# Designing a nanobody against a Neptunomonas ABM domain

The target is an ABM domain-containing protein from Neptunomonas.

Target sequence: MTGVVEVVTFRLAEGFTEMDVAKTCEGINTLLETQAGFQYRSQSHDGKGNWFDIIYWENMQAAHAGSAVFMEHPAGKALCTLIDENTCVVRHMPVLTSTMACEASNQSA

Starting nanobody, numbered sequentially along the chain: QVQLVESGGGLVQAGGSLRLSCAASGFTFSSRNMYWYRQAPGKEREWVAAIYSDGITKEYADSVKGRFTISRDNAKNTVYLQMNSLKPEDTAVYYCYVNLSGGYWGQGTQVTVSA

Predicted starting complex, target first:
Amino acid sequence: MTGVVEVVTFRLAEGFTEMDVAKTCEGINTLLETQAGFQYRSQSHDGKGNWFDIIYWENMQAAHAGSAVFMEHPAGKALCTLIDENTCVVRHMPVLTSTMACEASNQSA
Amino acid sequence: QVQLVESGGGLVQAGGSLRLSCAASGFTFSSRNMYWYRQAPGKEREWVAAIYSDGITKEYADSVKGRFTISRDNAKNTVYLQMNSLKPEDTAVYYCYVNLSGGYWGQGTQVTVSA
Repeated sequence: MTGVVEVVTFRLAEGFTEMDVAKTCEGINTLLETQAGFQYRSQSHDGKGNWFDIIYWENMQAAHAGSAVFMEHPAGKALCTLIDENTCVVRHMPVLTSTMACEASNQSA
Repeated sequence: QVQLVESGGGLVQAGGSLRLSCAASGFTFSSRNMYWYRQAPGKEREWVAAIYSDGITKEYADSVKGRFTISRDNAKNTVYLQMNSLKPEDTAVYYCYVNLSGGYWGQGTQVTVSA
């Protein structure tokens, strides 16, 4: 069964910074961990003001259900208020291939 | 102010067809993906179809593939759902949805498919 990748790209509304976005991270990660079919999230930016939120889901239904829940939940709304909505683009795509490096145990070095 | 107004619902016999419309306003329609969801009595709202802003890229729930077609007319700020070969299981309130910096839903249009 092929998974689905969700790619959200955006710029911040005037007056917000990387630190404002960072404050939303824990709440969003907690919300996503409770969503059926959630697999992985990373958030990054290119240093030129463009932000990238990349989320892997088990299937298309899970991706769309999770996105709708996110937009209604306080944790998701906290990020949404920081975004210039005219710049926000969402795309869902079937994952054709994927590879994951084997992770060591939870032990630190 | 974002508004989504669905129309075209009604009562139809199994095997029949309906075409739903969603008139959109209050945002740049041509730049946004548009979605249809539905909610049957006693069930959670479920995703049905998506059409990307390009008007070409489309996605469908497995339960409707081959029977439903989503389309859009950017000149009219309208998204459509052509529903063919309707089944009693398709009975639901159908909602138009857009994801801006928040989720926006229409008020819904009732589709009832009789056996």

All structures and binding outcomes here are computed predictions, untested by experiment.

## The surface facing target His64, Arg91 and Glu85

Round 1. Should I prioritize Y35W/Y52H when choosing which binders to make?

Prediction: No, expected binding falls sharply. In the starting design, which remains the parent, binder Tyr35 rests against target His64, while binder Tyr52 lies along target Arg91 and hydrogen-bonds to the His92 backbone. The variant cannot be placed reliably. Tryptophan may crowd the helix and histidine may fall short of the strand, but the effects cannot be separated.

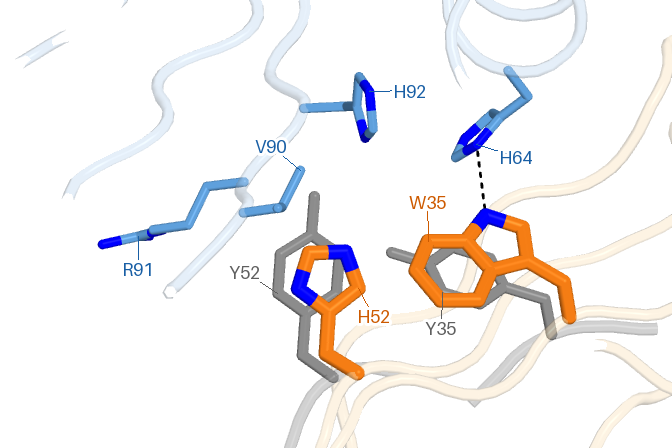
Y52H/Y35W near target His64 and Val90 to His92, with old side chains gray, new ones orange and target residues blue. In every panel, a dashed line is a polar contact in that particular model; some don't hold up in repeat predictions, and the text doesn't count them.

Round 2. Is binding gained or reduced with R32I/T57K/E59L/Y97R?

Prediction: Greatly reduced in the model, with no dependable complex. Isoleucine cannot reproduce the hydrogen bonds from binder Arg32 to the backbone of target Glu85 and Cys88, which is one plausible cause. The mutations also replace binder Glu59, which lies against target Met60, and add positive charge at lightly contacting positions.

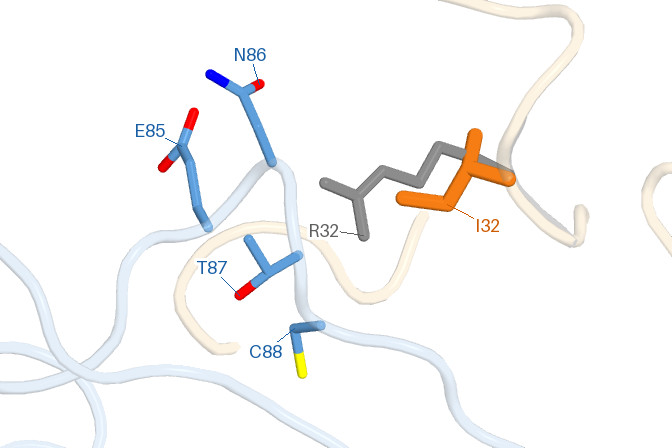
R32I overlaid on the parent's pose, beside target Glu85 to Cys88.

Round 3. What is the verdict on Y52N/S101K?

Prediction: Strongly detrimental. No trustworthy arrangement emerges. Asparagine lacks the ring that binder Tyr52 sets against target Arg91. Binder Ser101 hydrogen-bonds to target Glu85, and although lysine complements that charge, it may be too long for the space.

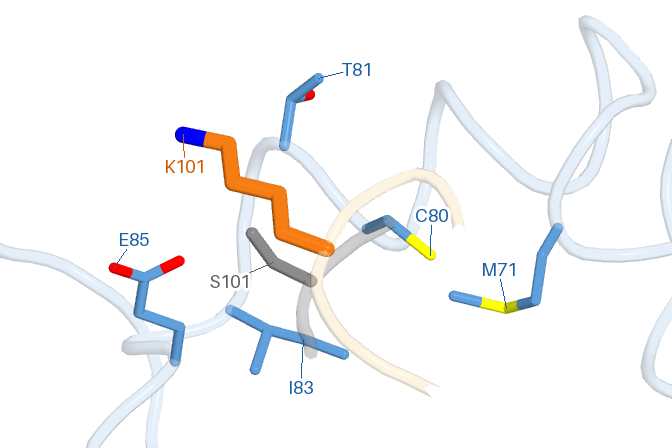
S101K among target Met71, Cys80, Thr81, Ile83 and Glu85.

Round 4. Does Y35K/Y52H/N99M/G103N make the binder less sticky toward the target?

Prediction: No, it is modelled as about equally sticky, and the parent stays. Binder Lys35 hydrogen-bonds to target His64, Met99 maintains contact with target Met71, and Asn103 bonds to target Glu72 and the Ala68 backbone. Binder His52 still covers target Arg91 but loses the bond to His92, and binder Arg32 releases target Cys88. Gains and losses appear to cancel. Histidine at 52 is thus tolerable in some company.

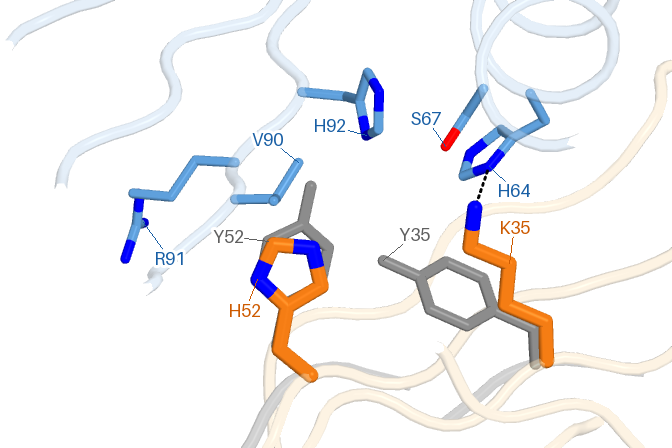
Y52H/Y35K with target His64, Ser67 and Val90 to His92.

Round 5. Is binding lower or higher after Y52F/G102E?

Prediction: Computed binding is much lower, and the binder's placement is uncertain. Phenylalanine lacks the hydroxyl that probably links binder Tyr52 to target His92. Glutamate replaces flexible binder Gly102 with a charge near the hydrophobic target Met71. Either could be responsible.

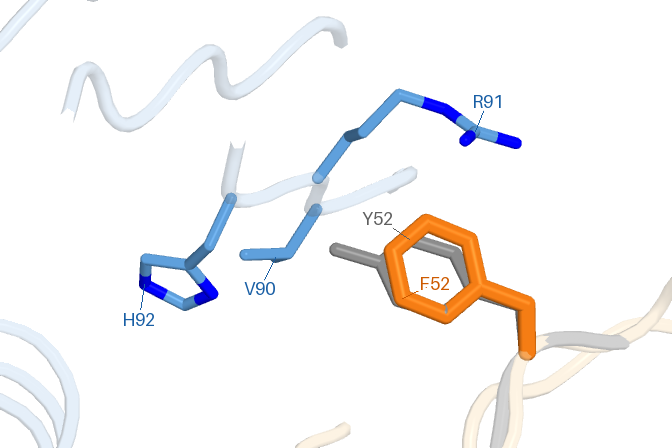
Y52F superimposed on the parent's pose, beside target Val90, Arg91 and His92.

## CDR3 near target Met71 and Glu85, and the loops along the strand

Round 6. Does Y97M/L100F improve binding?

Prediction: Yes, an expected improvement, and this becomes the parent. Binder Leu100 only grazes the target, whereas Phe100 settles against target Glu85. Binder Met97 gives up the faint helix contacts of Tyr97. Elsewhere, binder Ser101 gains a backbone hydrogen bond to target Glu85, and binder Trp105 meets target Glu72. The pair may seat CDR3 better.

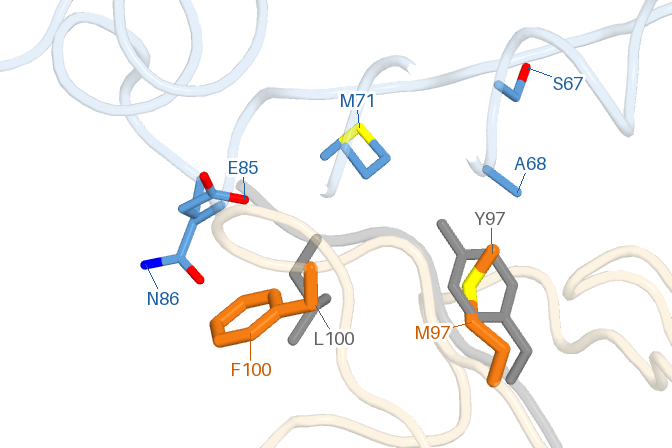
L100F/Y97M with target Ser67, Ala68, Met71, Glu85 and Asn86.

Round 7. Should M97Y/S101N be a priority to make?

Prediction: No, modelled binding falls. Binder Asn101 contacts target Glu85 just as serine does, backbone hydrogen bond included, and the restored Tyr97 merely brushes target Met71. The contacts do not explain the decline.

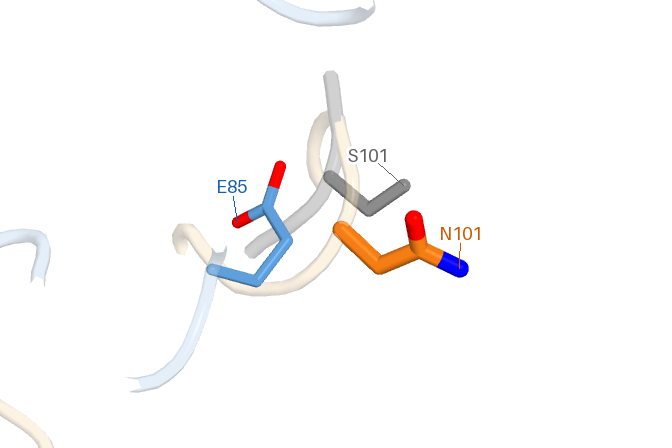
S101N beside target Glu85.

Round 8. Does Y52R/E59S bring a gain or a reduction in binding?

Prediction: A large reduction is expected, with no credible pose. Arginine at binder position 52 would face the like charge of target Arg91. Serine is probably too short to replace binder Glu59, which touches target Met60 and hydrogen-bonds to target His64.

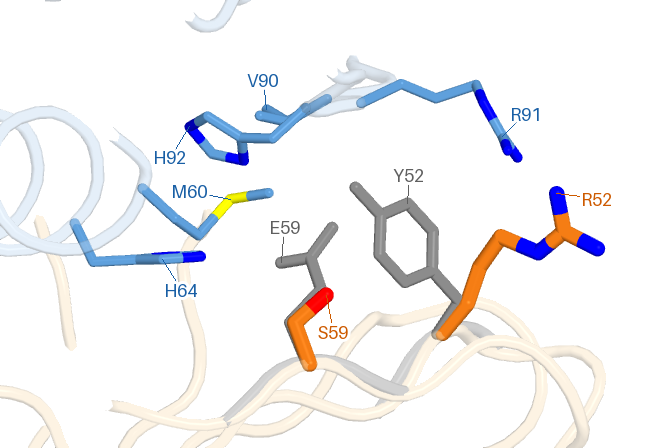
Y52R/E59S placed on the parent's pose, with target Met60, His64 and Val90 to His92.

Round 9. What is the verdict on N33D/S101G?

Prediction: Neutral, so neither mutation is kept. Binder residue 33 trades a hydrogen bond to the target Val90 backbone for a salt bridge with target Arg91. Binder Gly101 loses serine's hold on target Glu85, but binder Tyr104 now bonds to that residue. These exchanges seem to balance.

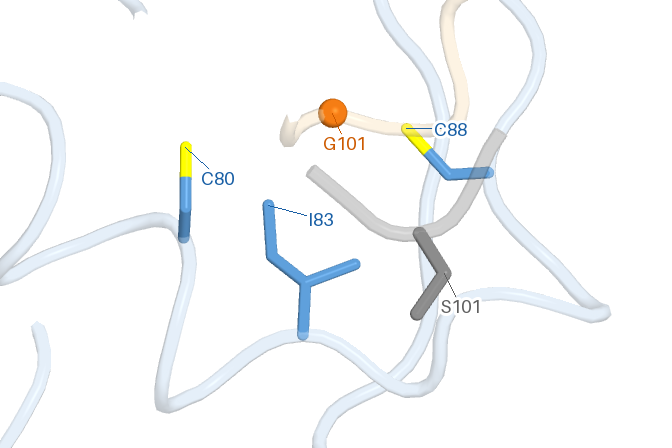
S101G near target Cys80, Ile83 and Cys88, with the parent overlaid on the new pose.

Round 10. Is the binder less sticky with F100L/S101A?

Prediction: No, it is computed to be stickier and becomes the parent. Binder Leu100 preserves contact with target Glu85, while Ala101 nestles against target Ile83, Glu85 and Cys88. Binder Arg32 adds a bond to the target Asn86 backbone, and binder Met97 reaches target Met71. A methyl group plausibly suits this partly hydrophobic patch, though alanine is not tested alone.

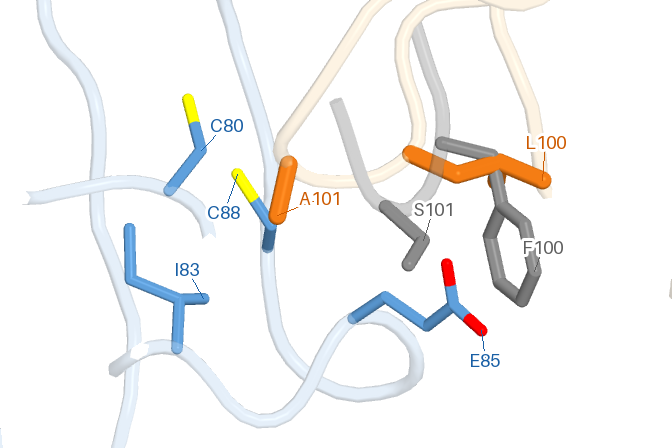
S101A/F100L near target Cys80, Ile83, Glu85 and Cys88, with the parent overlaid on the new pose.

Round 11. Does N99E/A101N leave binding lower or higher?

Prediction: Lower, as modelled. Binder Glu99 keeps contact with target Met71 and adds Val90, and binder Asn101 bonds to the backbone of target Cys80 and Ile83 while leaving Cys88. New contacts need not help: here a carboxylate sits among nonpolar side chains with no hydrogen bond to the target, which may be costly.

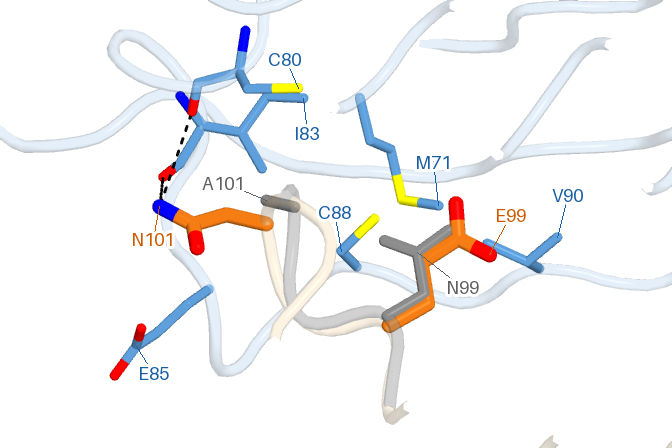
A101N/N99E with target Met71, Cys80, Ile83, Glu85, Cys88 and Val90.

Round 12. Does N99Q/G103R improve binding?

Prediction: No, a severe regression is expected, without a reliable pose. Binder Asn99 lies against target Met71 and Gly103 skims it. Enlarging both may crowd the helix, and losing glycine may distort CDR3.

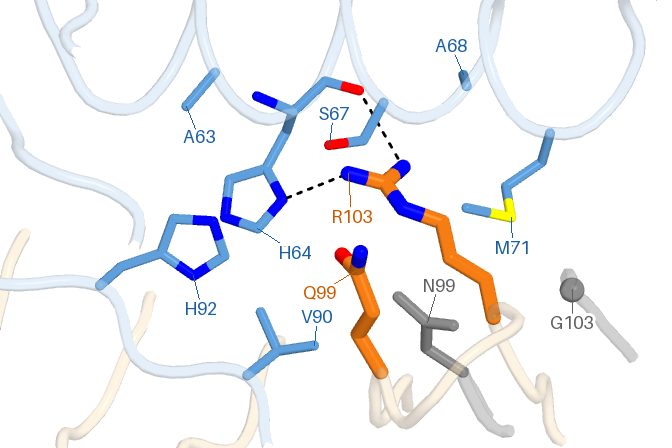
G103R/N99Q near target His64, Ser67, Ala68, Met71 and Val90.

Round 13. Should I prioritize R32K/M97Y/N99E/A101N?

Prediction: Yes, expected binding rises, and this becomes the parent. Binder Glu99 hydrogen-bonds to target Ser67 while staying against Met71, and binder Tyr97 rests on target Ala68. Other contacts thin out: binder Lys32 bonds only to the target Glu85 backbone, Asn101 makes just glancing contact, and binder Arg45 loses its salt bridge to target Glu72.

Round 11 makes the same N99E/A101N mutations in the same parent, so adding R32K/M97Y reverses the outcome. That pair may shift the pose so that the glutamate finds a polar partner.

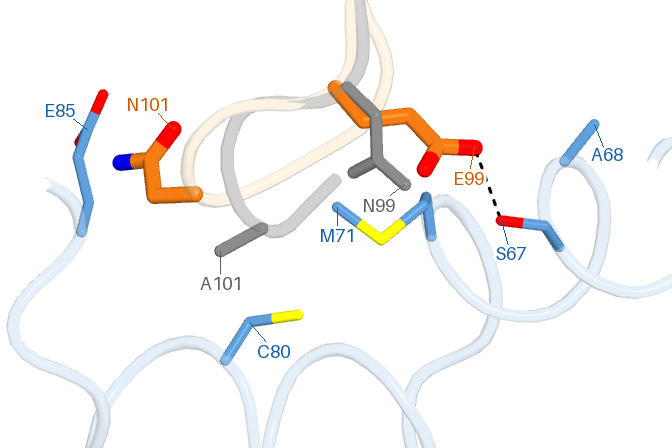
A101N/N99E near target Ser67, Ala68, Met71, Cys80 and Glu85, with the parent overlaid on the new pose.

## Binder tyrosines and the CDR3 turn

Round 14. Is binding gained or reduced with Y52Q/E99L/L100I/G103Y?

Prediction: Modelled binding is heavily reduced, and no convincing complex forms. The binder loses the ring against target Arg91 and the carboxylate that bonds to target Ser67. A bulky replacement for binder Gly103 could also strain the loop, so no single cause stands out.

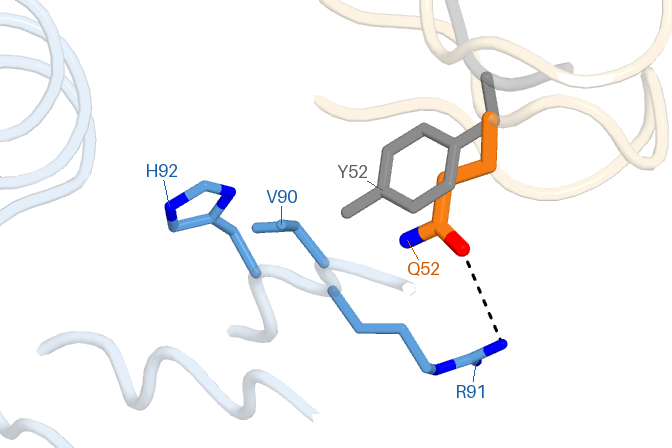
Y52Q beside target Val90, Arg91 and His92.

Round 15. What is the verdict on Y35F/E99Y?

Prediction: Highly detrimental. Binder Phe35 still meets target His64, and binder Tyr99 lies against target Met71 and Val90, but the bond to Ser67 is gone. The resemblance to round 11 suggests that this bond matters, although the missing hydroxyl at binder position 35 may contribute.

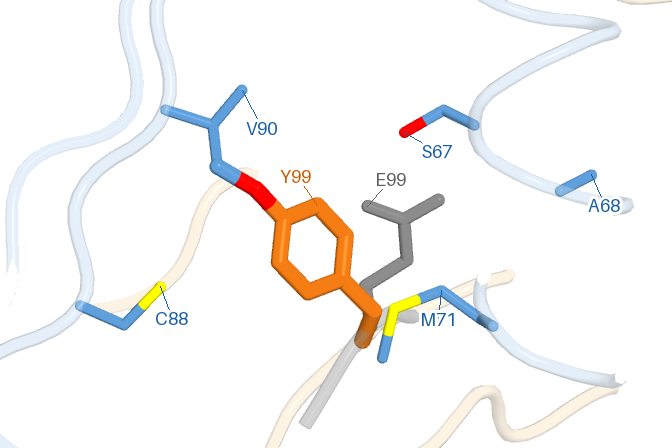
E99Y among target Ser67, Ala68, Met71, Cys88 and Val90.

Round 16. Does the binder become less sticky with Y35H/L100G/G102S/G103R?

Prediction: Yes, far less sticky in the model, with its position unresolved. Binder Leu100, Gly102 and Gly103 touch the target only lightly, so moving the glycines may act through loop shape. Histidine also shrinks the ring facing target His64.

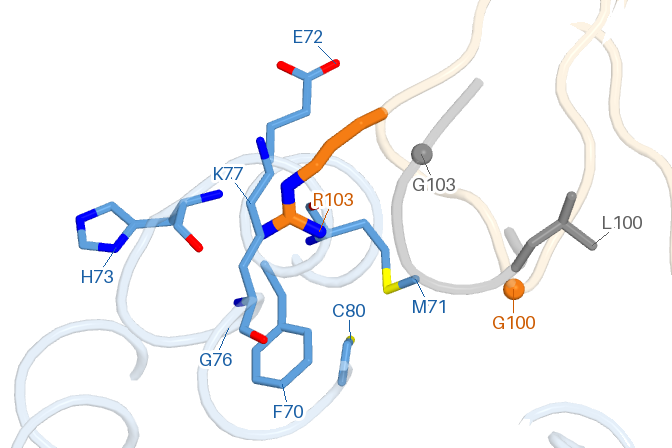
G103R/L100G set on the parent's pose, near target Phe70 to His73, Gly76, Lys77 and Cys80.

Round 17. Is binding lower or higher after Y97D/L100I?

Prediction: Expected binding is far lower, and the variant has no well-defined pose. Aspartate puts a charge where binder Tyr97 covers the methyl group of target Ala68, a likely mismatch. Isoleucine, branched near the backbone, may also restrict CDR3.

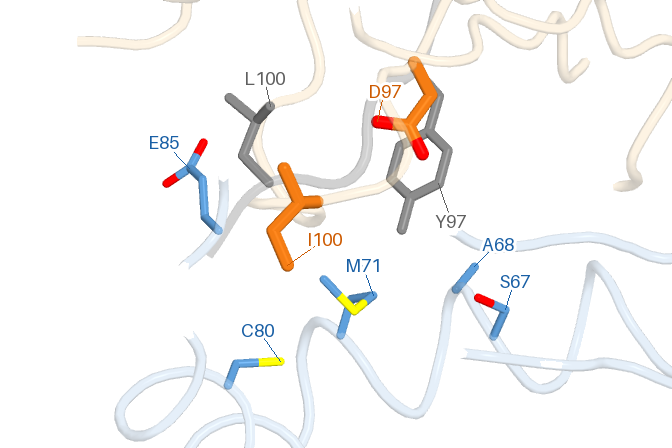
L100I/Y97D overlaid on the parent's pose, with target Ser67, Ala68, Met71, Cys80 and Glu85.

## The whole interface

The best design comes from round 13 and differs from the start by R32K/N99E/S101N. Its predicted binding is far better than the start's, though the modelled interface carries only moderate confidence.

Final sequence: QVQLVESGGGLVQAGGSLRLSCAASGFTFSSKNMYWYRQAPGKEREWVAAIYSDGITKEYADSVKGRFTISRDNAKNTVYLQMNSLKPEDTAVYYCYVELNGGYWGQGTQVTVSA

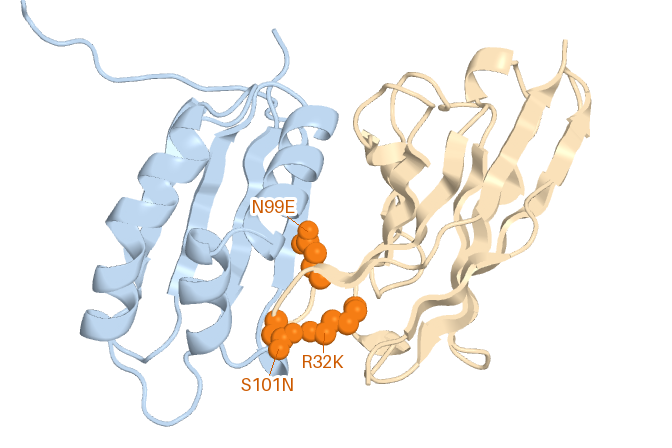
The final complex, with the target pale blue, the binder pale orange and side chains that differ from the start as orange spheres.

Along the target's helix, the predictions favor aromatic side chains supported by polar partners. Binder Trp47 covers target Met60, Gln61 and His64; binder Tyr35, Tyr37 and Glu59 converge on target His64; binder Tyr97 covers target Ala68; and binder Trp105 bonds to target Glu72. Glutamate at binder position 99 appears useful when it can reach target Ser67.

Exposed target backbone appears to call for hydrogen-bonding side chains: binder Lys32 or Arg32 at target Glu85, Asn33 at target Val90, and Tyr52 at target His92, with its ring against Arg91. Binder position 101 accepts small or modest uncharged residues, depending on the other mutations.

The predictions disfavor variants with nonaromatic residues at binder position 52, charges at 97, lysine at 101, replacements for Gly102, or large side chains at 103. All of these come from combined mutations, so each preference is an inference that may change with its neighbors.